# Substitutions in a minibinder against a DUF3000 domain-containing protein

Target, a DUF3000 domain-containing protein: MFERAVRSLTSAQFRPEVSLEQTPAPKRLAPHTHALSADVFVDDGDEDATATGRLVLLYDPDGQEAWHGEFRLVTYLRASLEPEMGADPLLLAVGWTWIIDSLAGRSAPYTAASGTVTRVASEGFGGMAGELASAEIEIRASWTPLESDLTPHALAWGDALATAAGLMPLPVGVVAMPQTRRRRSR

Starting design, a 70-residue minibinder: PIFLGSVYYSFENPKLRALAIYIFRLVKKRGIKTKEDLKKLIEKHESFFKGDEFEKFFNLFVILFSGFLN

Here is the predicted structure of the unmutated complex.
Amino acid sequence: MFERAVRSLTSAQFRPEVSLEQTPAPKRLAPHTHALSADVFVDDGDEDATATGRLVLLYDPDGQEAWHGEFRLVTYLRASLEPEMGADPLLLAVGWTWIIDSLAGRSAPYTAASGTVTRVASEGFGGMAGELASAEIEIRASWTPLESDLTPHALAWGDALATAAGLMPLPVGVVAMPQTRRRRSR
Amino acid sequence: PIFLGSVYYSFENPKLRALAIYIFRLVKKRGIKTKEDLKKLIEKHESFFKGDEFEKFFNLFVILFSGFLN
Repeated sequence: MFERAVRSLTSAQFRPEVSLEQTPAPKRLAPHTHALSADVFVDDGDEDATATGRLVLLYDPDGQEAWHGEFRLVTYLRASLEPEMGADPLLLAVGWTWIIDSLAGRSAPYTAASGTVTRVASEGFGGMAGELASAEIEIRASWTPLESDLTPHALAWGDALATAAGLMPLPVGVVAMPQTRRRRSR
Repeated sequence: PIFLGSVYYSFENPKLRALAIYIFRLVKKRGIKTKEDLKKLIEKHESFFKGDEFEKFFNLFVILFSGFLN
């Protein structure tokens, strides 16, 4: 059961801007864990990712009451923002919708979604006066998938990362994700 | 001044909201100042829209951010 769920999660094909790696999973949260990390690069030649994230799959065959199930998906994502967006009064609520709308957009069935959204604002003083103010958003979210095929959940996570990074959203119902046909040129 | 509130009030479709935020961030990044250059930018993404969504989106976006484009 867990191994099939992991395969469905890792078989997801993300848009090219999302650079994926497997990463060590935290072992104390559940008997079975698996984690992915991703960096999103917006501009060619950027040395720093505009957004980074981690997705952790947790499985407990005995279930956990707080999950309302045996599986849990947990994400942490962080993205750099323009200062004007970082100061917007609705940033935190909008950040949460990046998770919820992405799950809905991929038809990834879930329950028991919860988390926090945090703004980070930085301003320079003294010898650092005149440096650009910076802003970041952090999203910590978890949800319980209602099916064992986790591919839609992985794709939704990638969409949330892309949105946080400021990439163009995918067109409604038209865009095929399998860039493999493009890669297999004659 | 309150950009995200205006987007959420004006666009009920989540994909159009996401597009509005994307366009705004791109306008700020590229320093776009005119309605004509904004239209050219949005036209590059015309395939994102179906039916008359392009005209509706462009007109509403311009109304919301006209003061910012002056």

All structures and outcomes below are computed predictions, and none has been confirmed by experiment.

## I21L

I21L, in binder helix 2, ranks far higher than the starting design and becomes the reference. Isoleucine lies against target M85, while leucine reaches both M85 and W98, suggesting a better fit to this hydrophobic patch in the present background. Binder R17 also gains a salt bridge to target D101, although binder F3 and F48 lose contacts.

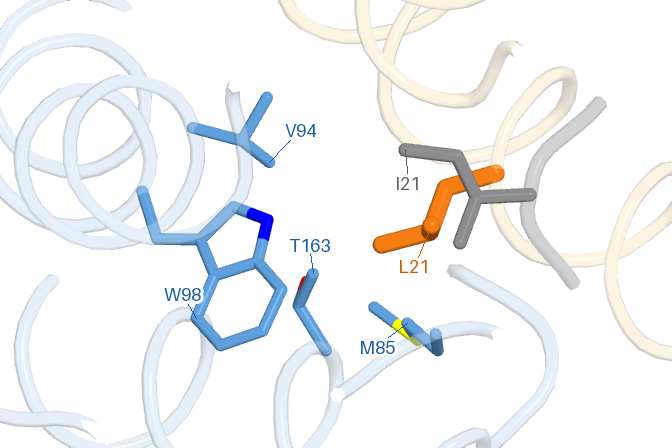
I21L near target M85, V94, W98 and T163, with the old side chain gray, the new one orange and target residues blue. Throughout, dashed lines are the polar contacts of just the one model drawn; the text goes by what most predictions agree on, which may be fewer bonds.

## Y22F

Y22F is predicted to destabilize the complex and is not retained. Both rings in helix 2 meet target L167 and M168, but only tyrosine extends to P169 in this comparison. Its hydroxyl has no identified hydrogen bond to the target, so it may contribute by filling space or positioning the ring.

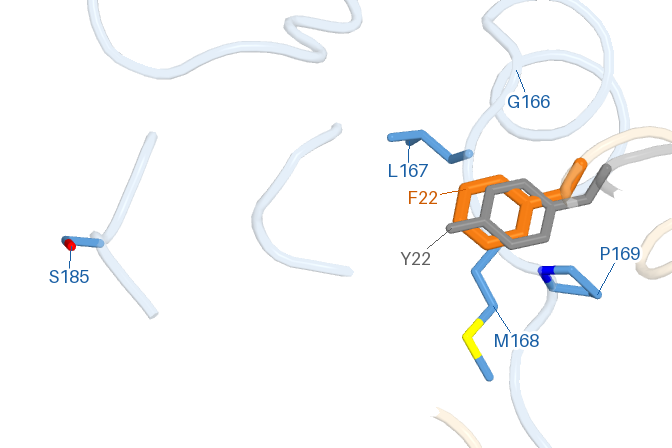
Y22F beside target G166, L167, M168 and P169.

## I2Y

I2Y scores above the reference and is carried forward. Isoleucine in the binder's N-terminal loop only grazes target D88, whereas tyrosine rests against D88 and P89. Aromatic rings pair well with proline, which plausibly accounts for the gain.

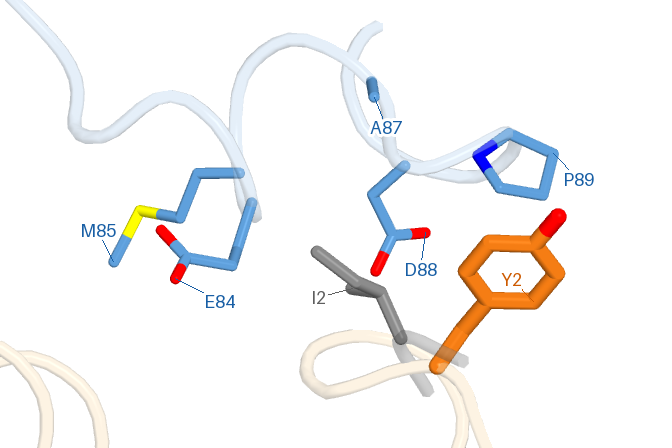
I2Y near target A87, D88 and P89.

## K28E

The calculation disfavors K28E, and lysine stays. This helix 2 lysine forms a salt bridge with target E84. Glutamate contacts target E82 but brings a negative charge close to E84, probably turning attraction into repulsion. Binder R25 also loses its hydrogen bond to the backbone of target A165.

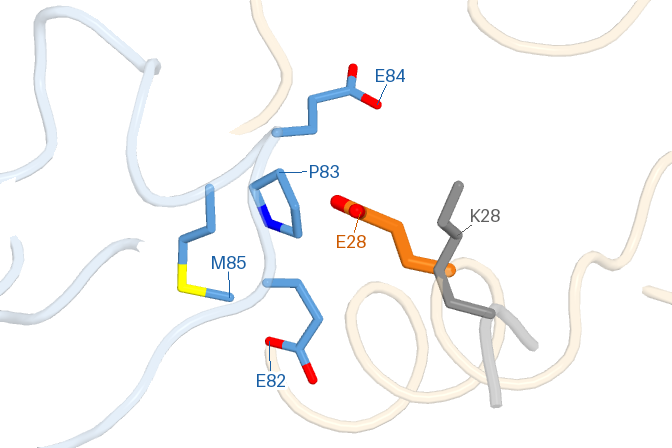
K28E facing target E82, P83 and E84.

## R25E

R25E ranks far lower and is discarded. From helix 2, arginine lies along target E82 and G166, forms a salt bridge with E82, and hydrogen-bonds to the backbone of A164 and A165. Glutamate cannot donate those bonds and would be expected to repel E82. The mutant yields no reliable binding geometry, so its own contacts cannot be assigned.

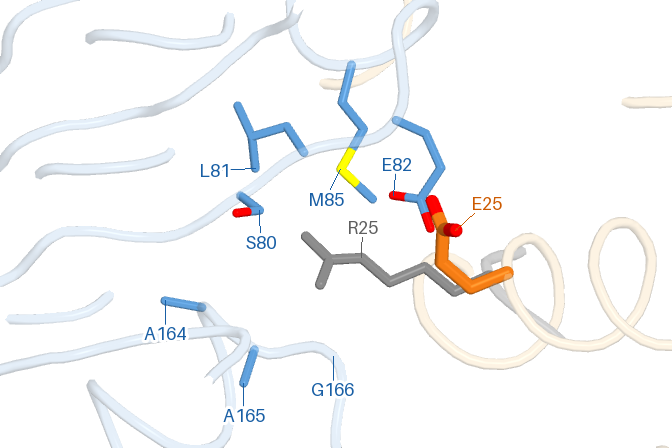
R25E superposed on the reference pose, near target E82, A164, A165 and G166.

## Y2L

Y2L is expected to reduce affinity, so tyrosine is kept. The ring's contacts with target D88 and P89 vanish, and leucine finds no consistent partner, suggesting that hydrophobicity alone is insufficient here. Among other rearrangements, binder Y8 loses a hydrogen bond to target W98 and binder K15 loses one to the backbone of target L170.

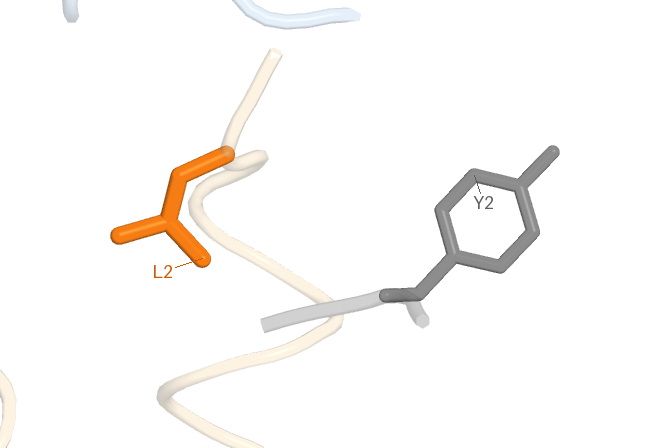
Y2L with the reference binder superposed on the mutant pose, where no target residue is near enough to draw.

## F48Y

F48Y leaves the ranking essentially unchanged and is not adopted. Phenylalanine in helix 3 covers target P169, L170 and P171. Tyrosine keeps P169 and hydrogen-bonds to its backbone but gives up L170 and P171, so the polar gain may just offset the lost packing.

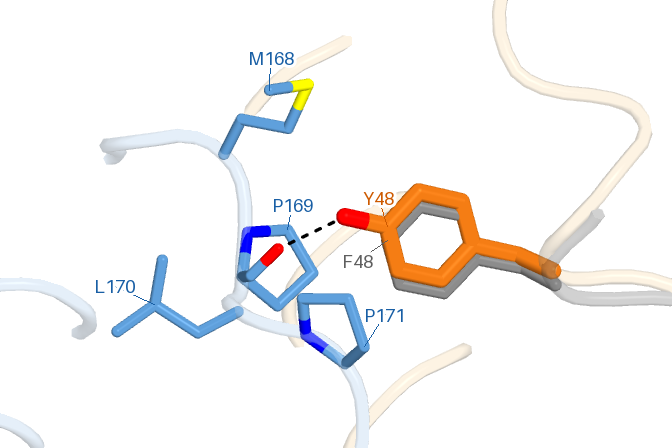
F48Y alongside target P169, L170 and P171.

## P14K

P14K scores far below the reference and is dropped. Lysine preserves proline's contact with target D101 and adds a salt bridge, so the local contacts do not explain the result. Elsewhere, binder Y8 and K15 lose their hydrogen bonds to target W98 and L170, and binder F24 leaves target M85. Proline may help set the geometry at the start of helix 2.

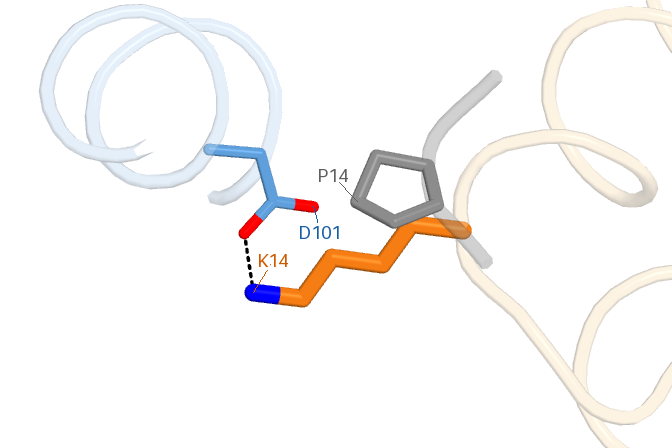
P14K next to target D101.

## L19I

L19I ranks lower, and leucine remains. Leucine in helix 2 touches target P169, and isoleucine adds M168, as does binder F48. However, binder K15 loses its hydrogen bond to the backbone of target L170. A β-branched side chain may suit this helix less well, but the contacts leave the cause uncertain.

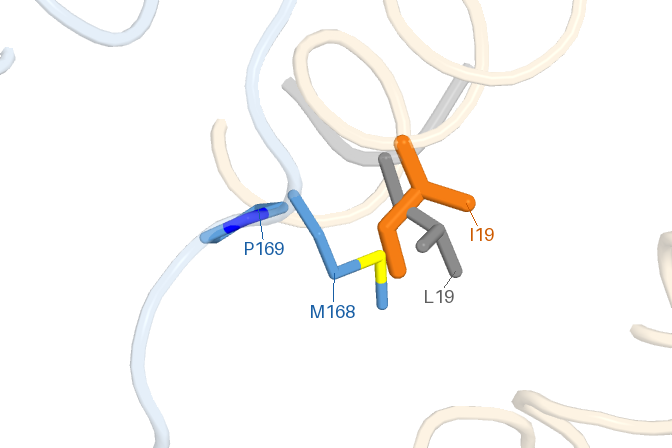
L19I beside target M168 and P169.

## Y8F

Y8F is predicted to destabilize the complex greatly and is not kept. Phenylalanine in helix 1 retains the contact with target V94 but lacks the hydroxyl that hydrogen-bonds to W98. The pose shifts, separating binder L4 from target L90 and binder F48 from target L170, and breaking the bond from binder R25 to target A165. A purely nonpolar ring may hold the binder's orientation less well.

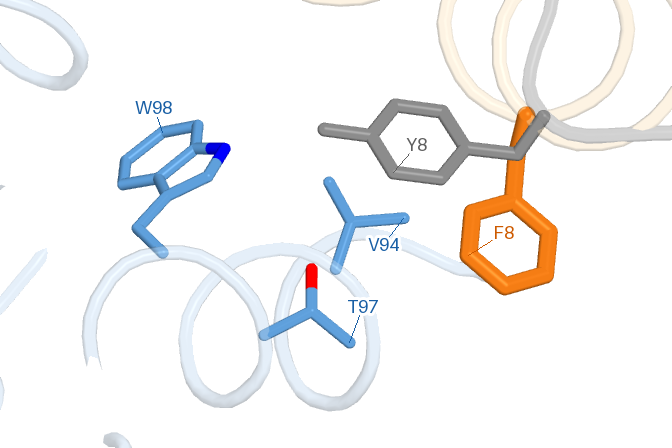
Y8F near target V94, T97 and W98.

## Y2N

Y2N is strongly disfavored by the calculation, leaving the reference intact. Where tyrosine sits against target D88 and P89, the small, polar asparagine only brushes D88, P89 and L90. Binder F24 and R25 also lose contact with target M85 and G166, respectively. As with leucine, the result suggests that this loop benefits from a broad ring.

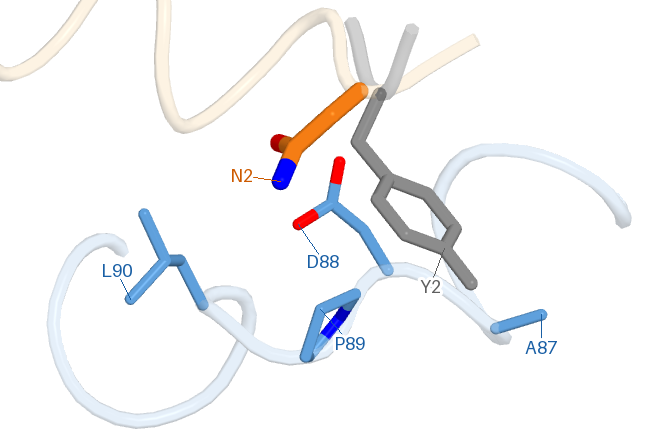
Y2N near target D88, P89 and L90.

## Y8R

Y8R scores about level with the reference, which keeps tyrosine. Arginine gives up the V94 packing and W98 hydrogen bond on the target and makes only glancing contact with L90, V94 and T97. The contacts do not explain this tolerance, but it indicates that losing the W98 bond cannot alone account for Y8F. A polar end on a long side chain may matter.

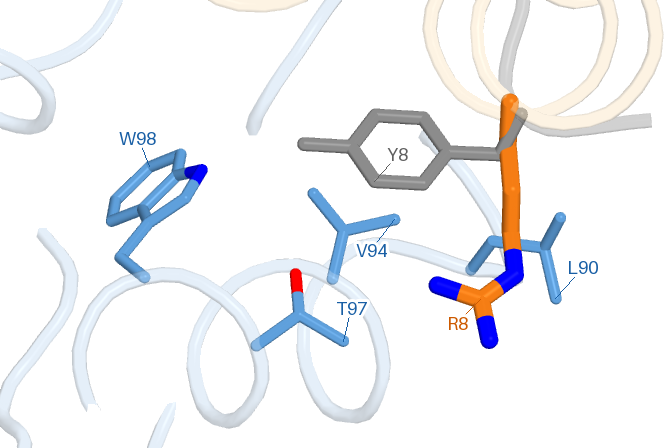
Y8R among target L90, V94, T97 and W98.

## G5E

G5E is expected to enhance affinity and enters the reference. Glycine in helix 1 scarcely reaches target D88 and L90. Glutamate leans on L90 and makes a backbone hydrogen bond to D88. Binder Y8 also gains L90, while binder L4 loses it and binder R25 loses its salt bridge to target E82. The benefit may come from added packing and a steadier helix, since glutamate is more helix-friendly than glycine.

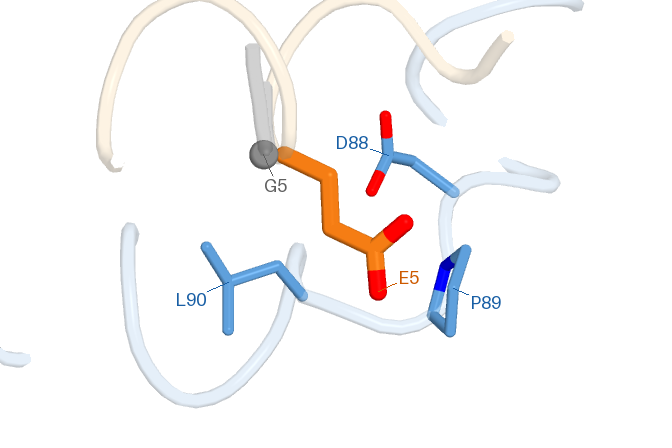
G5E beside target D88, P89 and L90.

## E5A + Y8K + L19Y

E5A + Y8K + L19Y ranks far lower, and none of the substitutions is retained. A5 loses the backbone hydrogen bond to target D88 and most contact with L90. K8 only skims target L90 and V94 and lacks the W98 bond. Y19 adds target M168 to P169, while binder F24 withdraws from target E82, E84 and M85. A loosened helix 1 is a plausible cause, but the individual effects cannot be separated.

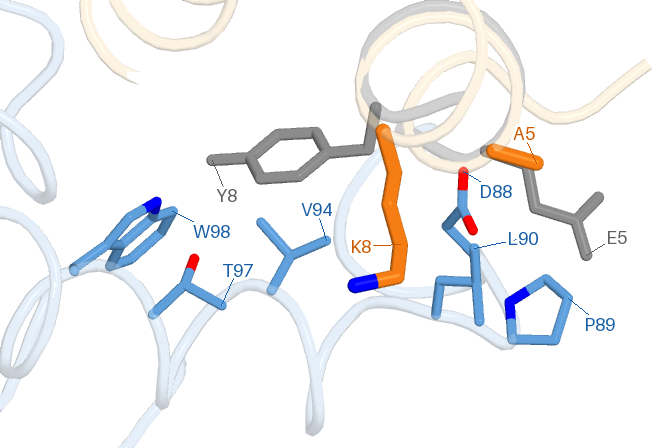
E5A and Y8K near target D88, L90, V94 and W98.

## F48Y in the E5 background

Here F48Y scores far below the reference and is set aside. Tyrosine touches target P169 and P171 but loses L170, this time without a hydrogen bond to the P169 backbone. Binder Y8 also loses its bond to target W98. An unpaired hydroxyl may contribute, although the size of the drop is not well explained.

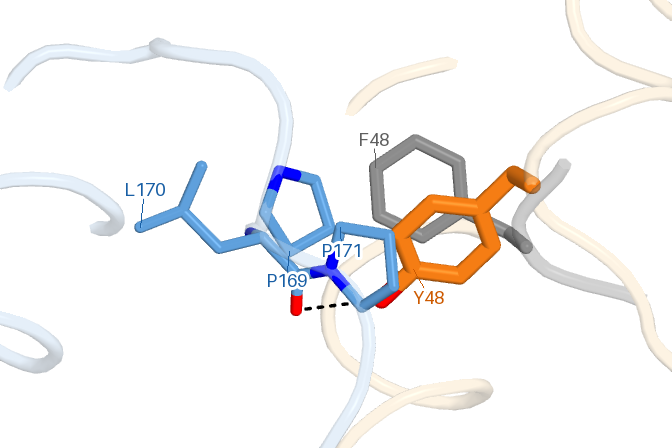
F48Y near target P169, L170 and P171, with the reference binder superposed on the mutant pose.

## L16I + L21I + L26E

L16I + L21I + L26E is predicted to stabilize the complex, and all three helix 2 substitutions are carried forward. Positions 16 and 26 have no persistent target contact before or after. The restored I21 now reaches target W98 as well as M85, so that contact does not require leucine. Binder R25 regains its salt bridge to target E82 and binder K28 moves against E82, while binder F24 leaves target M85. The gain may be indirect and cannot be credited to any one substitution.

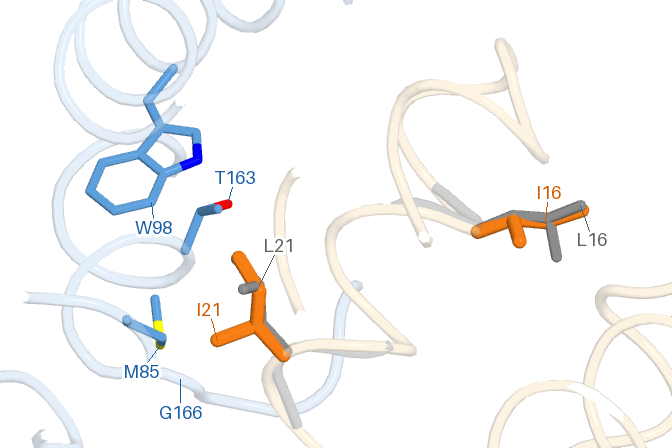
L16I and L21I, shown with target M85, W98, T163 and G166.

## Y2N + R25S + K28D

The calculation heavily disfavors Y2N + R25S + K28D, and the reference stands. N2 maintains contact with target D88 and P89, though binder E5 loses its backbone bond to D88. S25 hardly reaches target E82, forfeiting arginine's salt bridge and its hydrogen bonds to the S80 and A165 backbone. D28 replaces salt bridges to target E82 and E84 with a like charge near E82. The loss agrees with the earlier single mutants at these positions but cannot be apportioned among them.

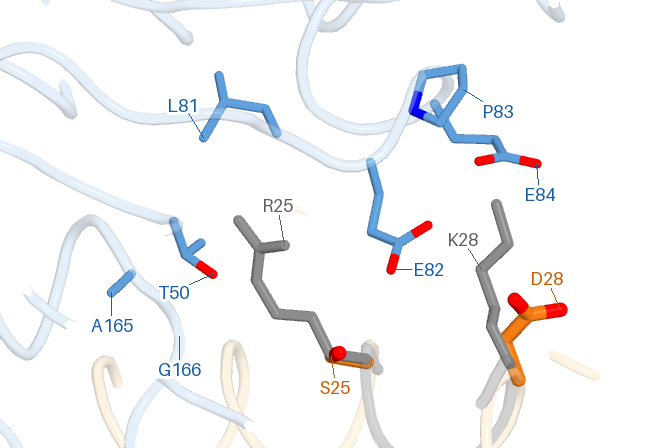
R25S and K28D near target E82, E84, A165 and G166.

## F48Y in the I16, I21, E26 background

In this setting F48Y ranks about the same as the reference, and phenylalanine is kept. Tyrosine contacts target P169 and P171, loses L170, and again hydrogen-bonds to the P169 backbone. That bond accompanies both neutral results for F48Y, consistent with it compensating for reduced packing.

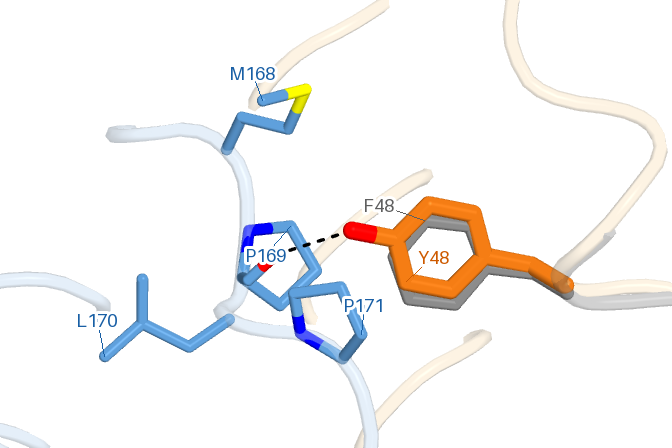
F48Y against target M168, P169, L170 and P171.

## Final design and interface preferences

The best design overall is the reference produced by L16I + L21I + L26E. It differs from the start by I2Y + G5E + L16I + L26E, ranks far higher, and has a confidently predicted interface.

Final sequence: PYFLESVYYSFENPKIRALAIYIFREVKKRGIKTKEDLKKLIEKHESFFKGDEFEKFFNLFVILFSGFLN

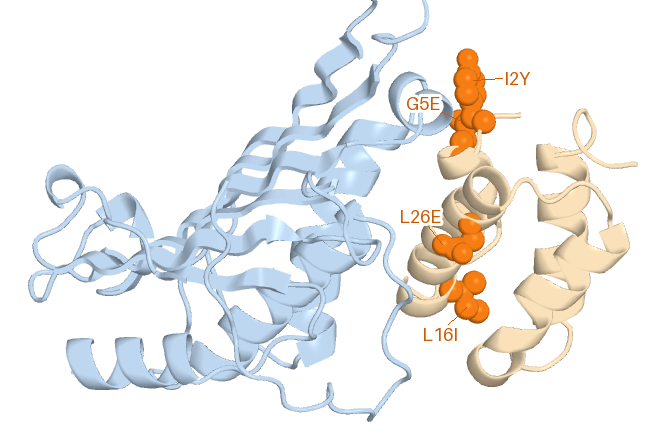
The final complex, with the target pale blue, the binder pale orange and side chains that differ from the start as orange spheres.

At the target's acidic E82 and E84, the predictions favor positive charge, supplied by binder R25 and K28. Arginine at 25 also donates hydrogen bonds to the nearby target backbone. Acidic residues are disfavored at both positions.

Around target D88, P89 and L90, they favor tyrosine at binder position 2 over isoleucine, leucine or asparagine, and glutamate over glycine at 5. The backbones of binder residues 3 to 5 hydrogen-bond to D88. Beside target V94 and W98, position 8 suits tyrosine and tolerates arginine, but not phenylalanine. Position 21 is best served by an aliphatic side chain reaching both target M85 and W98, as leucine or isoleucine can, depending on background.

Along target L167 to P171, the predictions favor a largely hydrophobic face of binder L19, Y22 and F48. Isoleucine at 19 and phenylalanine at 22 rank lower, and tyrosine at 48 is neutral at best. Near target D101, binder P14 is strongly preferred to lysine. An added salt bridge or contact is therefore not enough for a predicted gain, particularly when interactions elsewhere are lost.